User: How can an antibody grip a site on emfourin, the protealysin inhibitor from an unclassified Frankia, where greasy side chains lie among charged ones beside glycine-rich loops?

Target: MRVELERSGGFAGLTLRAVLDTDQLPPDQARKTEAALNTIRWDDQPPSPKGADYYQYQLTVTDPTGRQRSTTLYEPQIPTTLRPLLHQLVARGQLSS

Starting Fv: VH: EVHLVESGGALVKPGGSLKLSCAASGFTFSGHFMSWVRQTPDKRLEWVATISAGGIEIYYPDSVKGQFTISRDNAKNTLYLQMSSLKSEDTAMYYCSILRPSGTSYWGQGTSVTVSS VL: DVLMTQTPLSLPVSLGDQASISCKSSQSLVNSKGNNFLEWYLQKPGQSPKLLVYKASNRASGVPDRFSGSGSGTDFTLKISRVEAEDLGTYYCFQILQLPMAFGGGTKLEIK

Here is the predicted structure of the unmutated complex.
């Protein structure tokens, strides 16, 4: 499956974009990534948290049949199980202004 | 009113370690990026670390990467800077700060670190 | 990395003079929306830095209107129309567009 990240908001106002294909990961990493993505409530968009500058993480997943799911999570809403995936995506990311 | 109070600055021998703290109050600490900035004796200012509100994203300049570790405890409203392998070049006043491009900027009064034989 | 160059390093003035401080960046500080991510700080003796100007030309809250920032891209200027005793200290420009964020080397505003 293809995982796309758009991170926006927060510090400096820069948008980061990254793409990861789980078919290109070692099998254990691919399995952990897919399991973590399945913990997301894709049909239930949580409300924005009140307060100051949070990073906004928009995830889009495309399965092998071409179906897409998308969600927007603010940093306090990120499950601990997704943190490794986000770190990997951010490390691969490209900034745009 | 925003208050940032740094502590933990000391005289340390080269190669030593030190952990700085910053106590925050008067705002929702867990909603802000937090930074450390140092001022060396020649009065130059150098950004040294930033951590996102939830702690997911952390940034360092190359000059301190691998040497300094920024962290935060949002339950205690406290920011930390762990410094290791300290060198004379790390001698500075260390400020806890909020740096926002939107025209909001807050700085503590600083804590002094001296690295000397 | 973005290099920040301030001139002059020292600016002696008499009270009531106009003062002008230059900051140049090695790369453009303009984002896609046309905002210049350049700030000016004043550090008075014995104090921490205080924000004067953000986005090149916007005065921070509580900053007197005798302070004005201008410039775009790589060339920026801070002007003080009539220097008062409370304006003495060291001025820094700061870029917050790119990591690593960077300060200029400072300009000391002092009495002749």
């Amino acid at each position: 499956m293809r995982v796309e990240l758009e991170r926006s908001g927060g510090f400096a106002g820069l948008t980061l974009r990254a793409v990861l294909d789980t078919d290109q990961l070692p099998p254990d990493q691919a399995r952990k990534t897919e399991a973590a993505l399945n913990t997301i409530r894709w049909d239930d968009q949580p409300p924005s948290p009140k307060g100051a500058d949070y990073y906004q993480y928009q995830l889009t997943v495309t399965d092998p049949t071409g179906r897409q799911r998308s969600t927007t999570l603010y940093e306090p809403q990120i499950p601990t199980t997704l943190r490794p995936l986000l770190h990997q995506l951010v490390a691969r990311g490209q900034l745009s202004s | 009113e925003v208050h940032l109070v740094e502590s933990g600055g000391a005289l340390v021998k080269p190669g030593g370690s030190l952990k700085l703290s910053c106590a925050a109050s008067g705002f929702t600490f867990s909603g802000h990026f937090m930074s450390w900035v140092r001022q060396t004796p020649d009065k130059r200012l150098e950004w040294v670390a930033t951590i996102s509100a939830g702690g997911i994203e952390i940034y360092y300049p190359d000059s301190v990467k691998g040497q300094f570790t920024i962290s935060r405890d949002n339950a205690k409203n406290t920011l930390y800077l762990q410094m290791s392998s300290l060198k004379s070049e790390d001698t500075a006043m260390y400020y806890c700060s909020i740096l926002r491009p939107s025209g909001t900027s807050y700085w503590g009064q600083g804590t002094s670190v001296t690295v000397s034989s | 990395d973005v290099l920040m160059t301030q001139t002059p390093l020292s600016l002696p003035v008499s009270l009531g003079d106009q003062a002008s401080i230059s900051c140049k960046s090695s790369q453009s500080l303009v984002n896609s929306k046309g905002n210049n991510f350049l700030e000016w700080y004043l550090q008075k003796p014995g104090q921490s830095p205080k924000l004067l100007v953000y986005k090149a030309s916007n005065r921070a809250s509580g900053v007197p209107d005798r302070f004005s920032g201008s410039g775009s891209g790589t060339d920026f200027t801070l002007k003080i129309s009539r220097v008062e005793a409370e304006d003495l200290g060291t001025y820094y420009c700061f870029q917050i567009l790119q990591l690593p964020m960077a300060f200029g080397g400072g300009t000391k505003l002092e009495i002749k």

Advisor: It has to cover nonpolar surface while giving buried polar groups partners. All effects on binding here are estimated from modeled structures, with no experimental test. HC and LC mark the antibody's heavy and light chains, unmarked residues are the target's, and numbering is sequential along each chain. The baseline is the best design so far.

User: What does HC Ile56 to Phe do?

Advisor: It is predicted to improve binding and becomes the baseline. This CDR-H2 residue keeps its backbone hydrogen bonds to Glu75 and His87 and its packing against Glu75, Ile78 and Arg83. The ring also packs against Tyr57, Leu86 and His87, probably filling this largely helical pocket better.

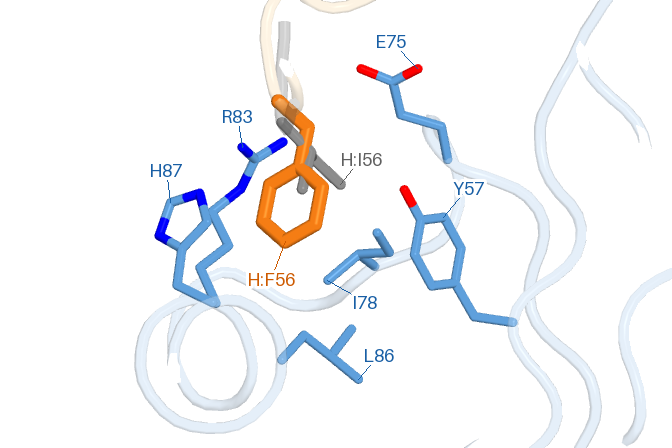
HC Ile56 (gray) to Phe (orange), with target residues including Tyr57, Leu86 and His87 in blue. Here and below, any dashes link polar atoms that lie close in one sampled model; a bond that most other predictions lack is treated as absent in the text.

User: And HC Gly31 to Lys, HC Pro101 to Arg and LC Met101 to Leu?

Advisor: Predicted binding is essentially unchanged, so the baseline stays. HC Lys31 reaches Ala52, HC Arg101 meets Ala12 and Gly13, and LC Leu101 still touches Phe11. LC Leu99 loses Phe11, perhaps offsetting the gains.

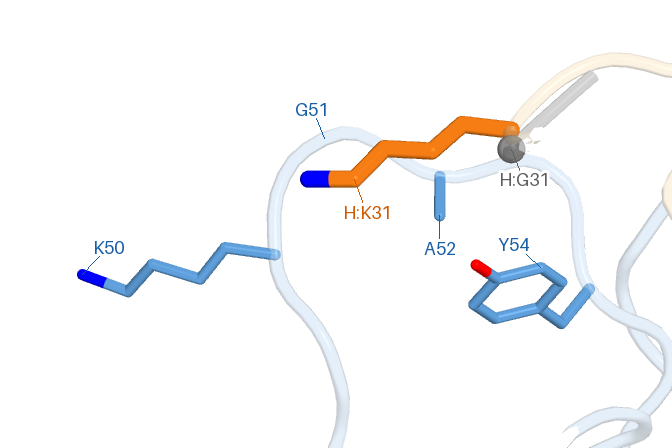
HC Gly31 to Lys, near Lys50 and Ala52.

User: What about HC Phe33 to Tyr?

Advisor: This candidate is expected to be a weaker binder. The CDR-H1 ring gains a hydrogen bond to Tyr55 but loses Gly10, and HC Thr50 loses Phe11. The hydroxyl may shift a closely fitted ring.

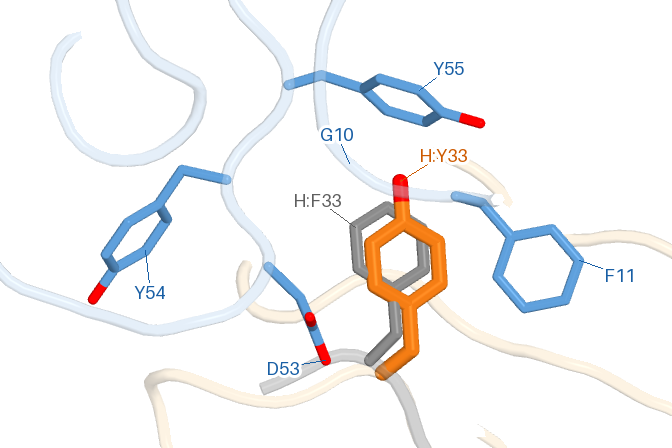
HC Phe33 to Tyr, beside Gly10, Phe11 and Tyr55.

User: HC Phe56 to Arg, with LC Phe37 to Thr and LC Gln98 to Leu?

Advisor: Together they are predicted to impair binding greatly, and no reliable bound arrangement emerges. A charge where the ring met Ile78 and Leu86 could be costly, but LC Phe37, which rested against Gly13, is replaced too.

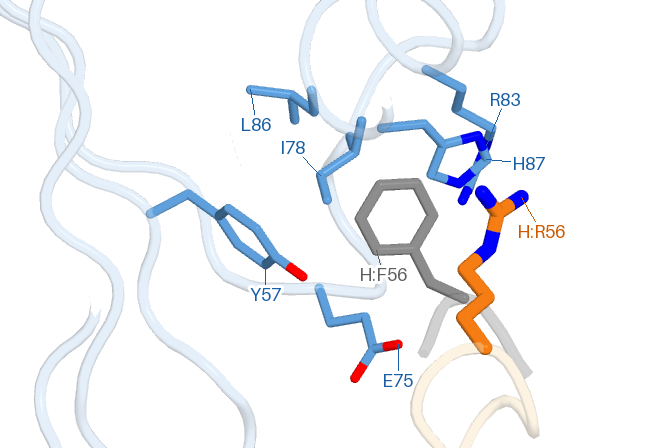
HC Phe56 to Arg, among Ile78, Arg83 and Leu86.

User: How does HC Ser52 to Arg fare?

Advisor: A far weaker binder is expected. The serine hydrogen-bonds to Glu75, and the variant cannot be placed with confidence. Although arginine complements that charge, it is probably too bulky here.

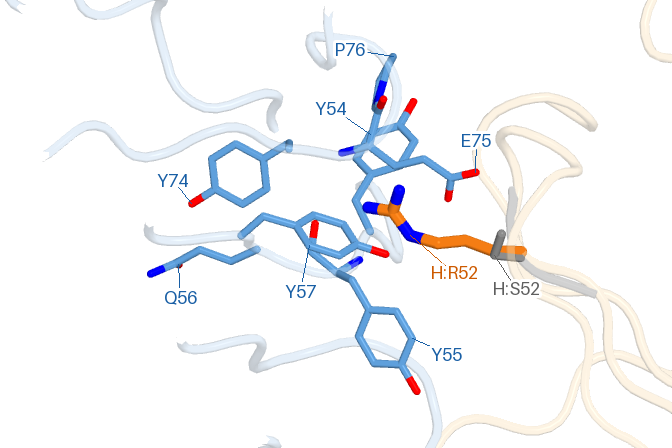
HC Ser52 to Arg, overlaid on the baseline pose near Tyr55 and Glu75.

User: And HC Ser52 to Asp, HC Pro101 to Arg and LC Ile96 to Leu?

Advisor: These are predicted to impair binding severely, leaving the complex uncertain. Aspartate may repel Glu75, the serine's partner. The other two positions only graze the Phe11 loop beforehand, though their share cannot be separated.

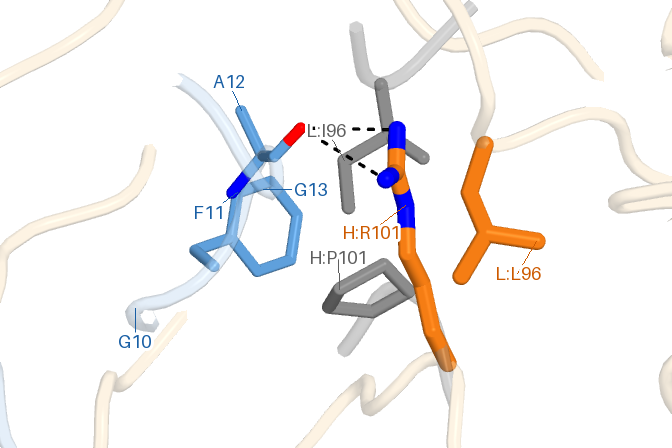
HC Pro101 to Arg and LC Ile96 to Leu, around Phe11 and Ala12.

User: What of HC Phe56 to Ser?

Advisor: It is expected to be a much weaker binder, with no dependable pose. Serine could still offer backbone hydrogen bonds, so the likely cost is emptying the space among Tyr57, Ile78 and Leu86.

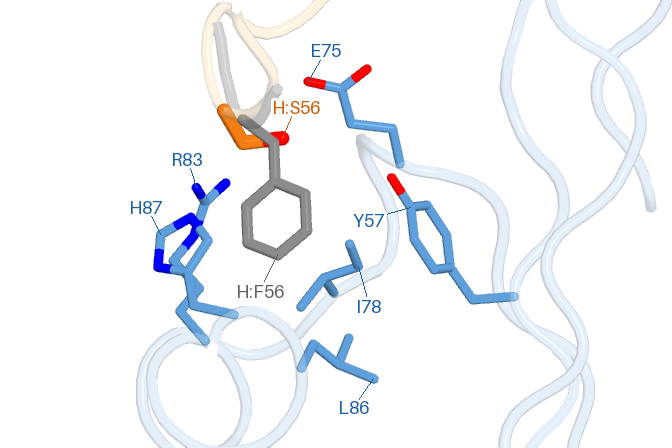
HC Phe56 to Ser, overlaid on the baseline pose near Tyr57 and Leu86.

User: HC Tyr59 to Trp with LC Ile96 to Val?

Advisor: Binding is predicted to stay about level, and neither is kept. HC Trp59 trades a hydrogen bond to Arg7 for packing against Tyr55, plausibly an even exchange. LC Val96 remains marginal, while HC Pro101 picks up Ala12.

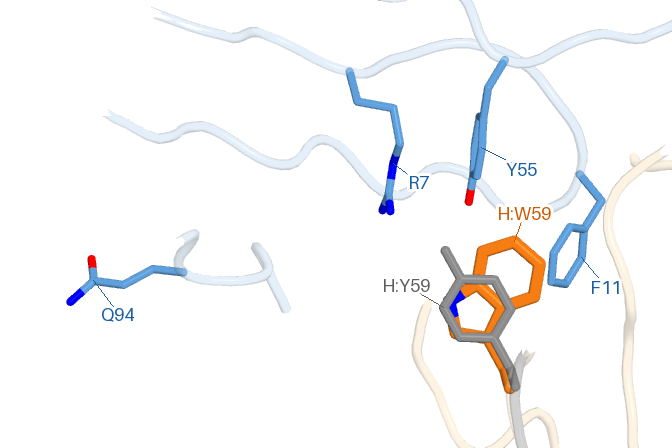
HC Tyr59 to Trp, beside Arg7 and Tyr55.

User: What about HC Phe33 to Ile, HC Ala53 to Leu and LC Met101 to Phe?

Advisor: Little change in binding is expected, so the baseline stands. HC Ile33 keeps Gly10, Phe11 and Tyr55 but loses Asp53. HC Leu53 adds packing against Glu75 and Pro76, and LC Phe101 adds Ala12. The larger side chains may compensate for the smaller one.

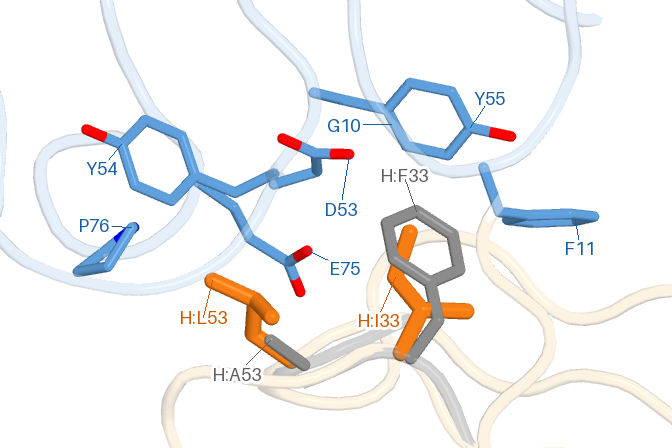
HC Phe33 to Ile and HC Ala53 to Leu, with Phe11, Tyr54 and Pro76.

User: And HC Phe56 to Tyr?

Advisor: This substitution is predicted to impair binding sharply, and no trustworthy pose results. Only a hydroxyl is added, suggesting that the pocket lacks either room or a polar partner at the ring's tip.

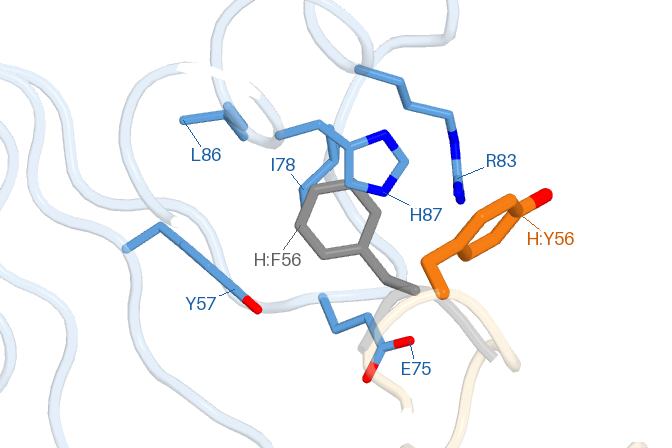
HC Phe56 to Tyr, overlaid on the baseline pose near Ile78 and Leu86.

User: HC Gly31 to Lys, LC Ile96 to Ser and LC Met101 to Leu?

Advisor: This candidate is expected to be a stronger binder, and all three enter the baseline. Where glycine only brushed the target, HC Lys31 hydrogen-bonds to the Lys50 backbone, lies against Ala52 and pairs backbones with Asp53. LC Ser96 skims Ala12 and LC Leu101 retains Phe11, while LC Phe37 gains Ala12 and LC Leu99 loses Phe11. The same lysine and leucine gave no gain alongside HC Arg101, so the combination seems to matter.

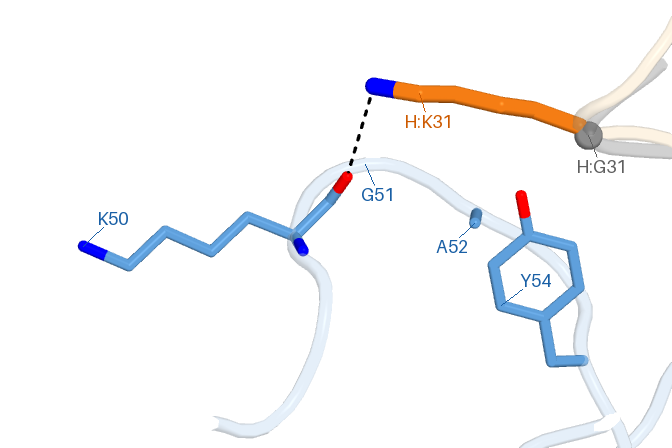
HC Gly31 to Lys, alongside Lys50, Gly51 and Ala52.

User: How about HC Gly54 to Lys, HC Glu57 to Asp and LC Phe37 to Tyr?

Advisor: They are predicted to impair binding greatly, with no credible placement. Aspartate may be too short for HC Glu57's salt bridge to Arg7 and hydrogen bond to Tyr57. Replacing the glycine could distort a backbone that bonds to Glu75, and the new hydroxyl could disturb packing against Ala12 and Gly13.

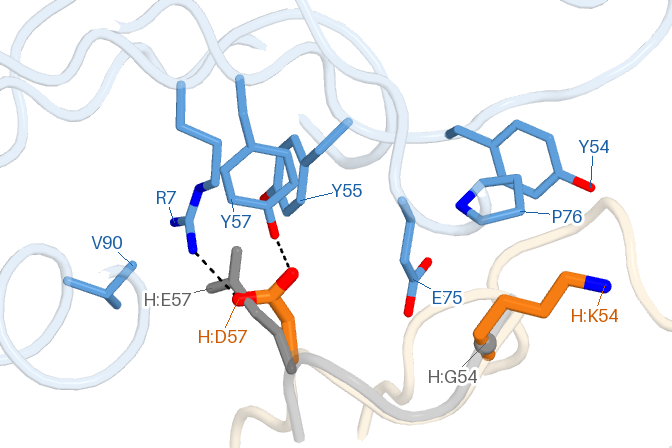
HC Glu57 to Asp and HC Gly54 to Lys, with Arg7, Tyr57 and Glu75.

User: And HC Lys31 to Trp, HC Phe33 to Met and HC Gly103 to Asp?

Advisor: A weaker binder is expected. HC Trp31 spreads over Gly51, Ala52 and Tyr54 but forfeits the Lys50 hydrogen bond. HC Met33 loses packing against Gly10 and Asp53, though its backbone bonds to the latter. Either loss may matter, while HC Asp103 makes no lasting contact.

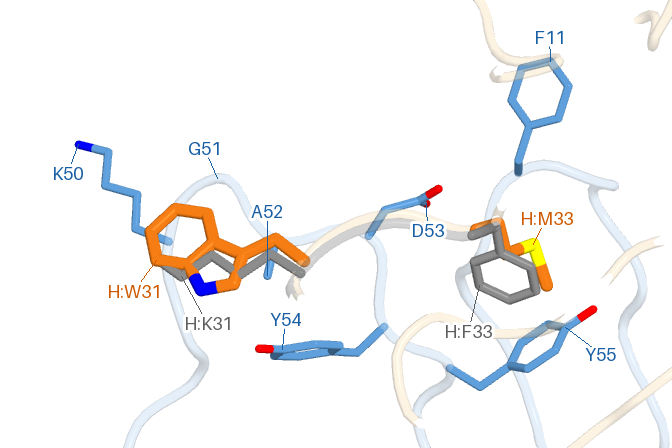
HC Lys31 to Trp and HC Phe33 to Met, near Phe11, Lys50 and Tyr54.

User: HC Ser30 to Phe, HC Phe56 to Ile and HC Arg100 to Lys?

Advisor: The trio is predicted to impair binding heavily, leaving the pose unresolved. It removes the pocket's ring, alters the salt-bridge partner of Asp53 and adds bulk near Tyr54. The starting design accommodates HC Ile56, so that reversion may not explain everything.

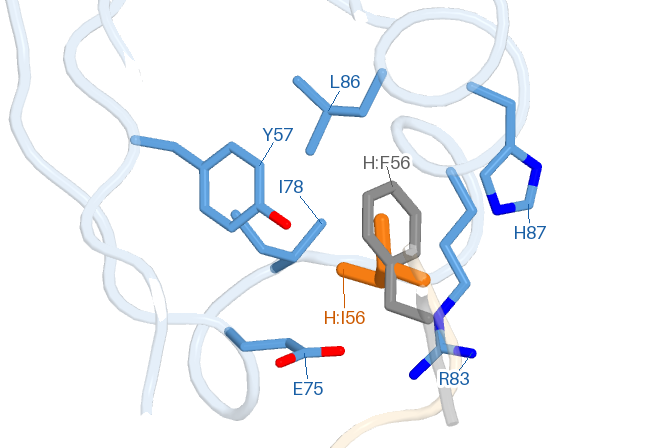
HC Phe56 to Ile, among Tyr57, Ile78 and Leu86.

User: What about HC Ser52 to Gly, HC Glu57 to Gly and LC Gln98 to Leu?

Advisor: This is expected to be a far weaker binder. The glycines give up bonds to Glu75, Arg7 and Tyr57, and the backbones of HC Ala53 and HC Gly55 also release Glu75, suggesting a loosened CDR-H2. HC Lys31 loses Lys50, and LC Leu98 makes only glancing contact.

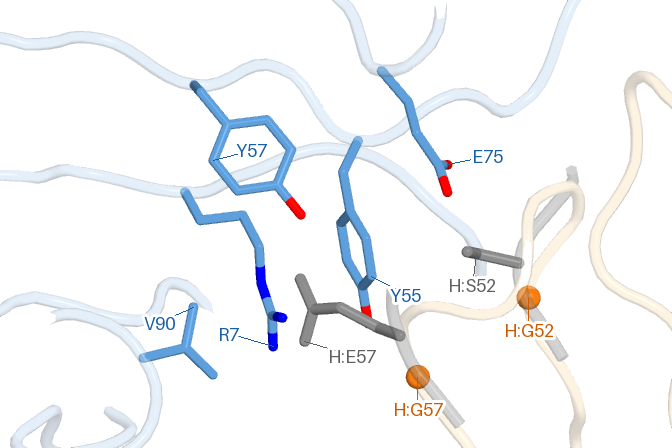
HC Glu57 to Gly and HC Ser52 to Gly, with Arg7, Tyr57 and Glu75.

User: And HC Pro101 to Ile with HC Thr104 to Glu?

Advisor: The pair is predicted to improve binding and joins the baseline. Neither new CDR-H3 residue touches the target steadily, whereas the proline met Phe11. HC Arg100 exchanges its Asp53 salt bridge for a hydrogen bond to the Phe11 backbone, and HC Tyr59 gains Leu14. The loop may rearrange, but the contacts do not clearly explain the gain.

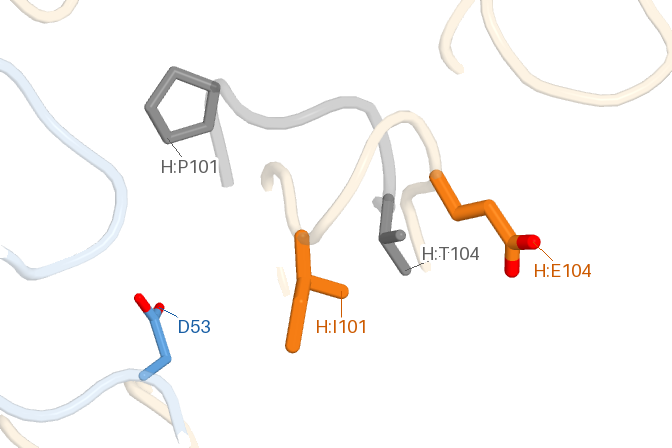
HC Pro101 to Ile and HC Thr104 to Glu, with Asp53 and the old binder overlaid on the new pose.

User: HC Phe33 to Leu, HC Phe56 to Met and HC Leu99 to Pro?

Advisor: A much weaker binder is expected. HC Leu33 loses Asp53, and HC Met56 loses Ile78 and the His87 hydrogen bond. HC Pro99 still meets Phe11, but HC Lys31 and HC Tyr59 each shed a hydrogen bond, hinting at a wider shift.

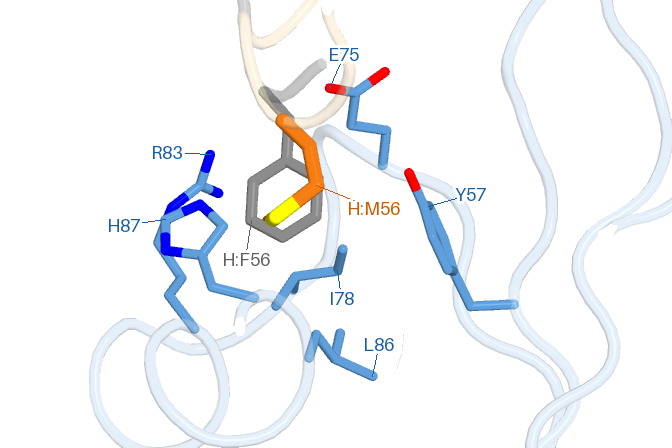
HC Phe56 to Met, beside Ile78 and His87.

User: What of HC Lys31 to Trp, HC Phe56 to Ile and HC Glu57 to Asp?

Advisor: They are predicted to impair binding severely, and no convincing complex forms. The Lys50 hydrogen bond, the pocket packing and the Arg7 salt bridge are plausibly all compromised.

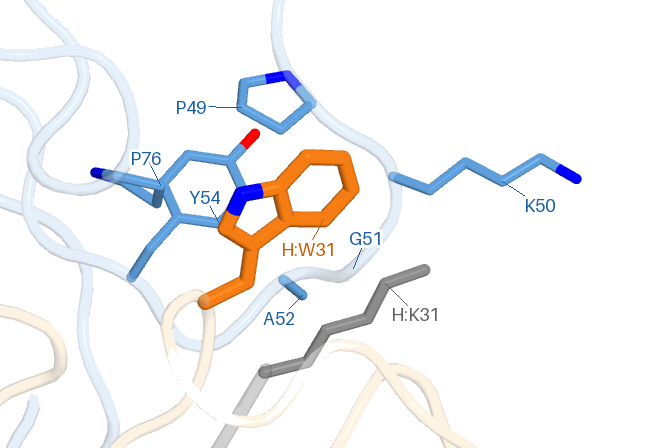
HC Lys31 to Trp, near Lys50, Ala52 and Tyr54.

User: Which design comes out best, and what does this target want?

Advisor: The best carries HC Lys31, HC Phe56, HC Ile101, HC Glu104, LC Ser96 and LC Leu101. It is expected to be a far stronger binder than the start, with moderate confidence in its modeled interface.

Final Fv: VH: EVHLVESGGALVKPGGSLKLSCAASGFTFSKHFMSWVRQTPDKRLEWVATISAGGFEIYYPDSVKGQFTISRDNAKNTLYLQMSSLKSEDTAMYYCSILRISGESYWGQGTSVTVSS VL: DVLMTQTPLSLPVSLGDQASISCKSSQSLVNSKGNNFLEWYLQKPGQSPKLLVYKASNRASGVPDRFSGSGSGTDFTLKISRVEAEDLGTYYCFQSLQLPLAFGGGTKLEIK

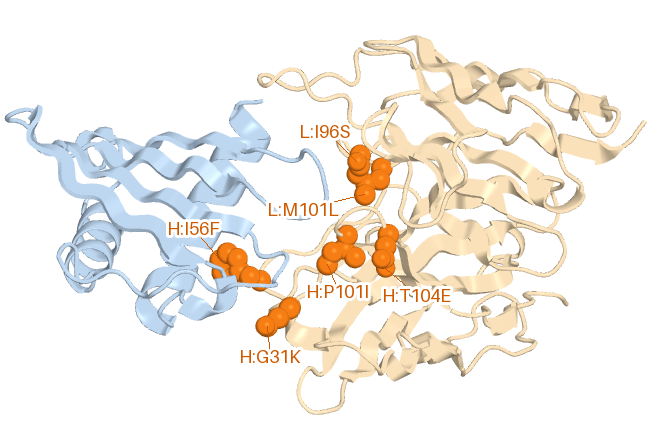
The final complex, with the target pale blue, the binder pale orange and substituted side chains as orange spheres.

The predictions favor an interface anchored by CDR-H2. The clearest preference is phenylalanine at HC 56, among Tyr57, Ile78 and Leu86, where isoleucine does less well and serine or tyrosine far worse. They also favor a small hydrogen-bonding serine at HC 52 for Glu75 and, judging only from combined substitutions, glutamate's reach at HC 57 for Arg7.

Around Phe11, they favor nonpolar cover from HC Phe33, HC Leu99 and LC Leu101. HC Lys31 and the retained CDR-H3 and CDR-L3 substitutions are supported only in their groups. The predictions argue against hydroxyls on the rings at HC 33 and HC 56, arginine at HC 52, and trimming the polar side chains of CDR-H2.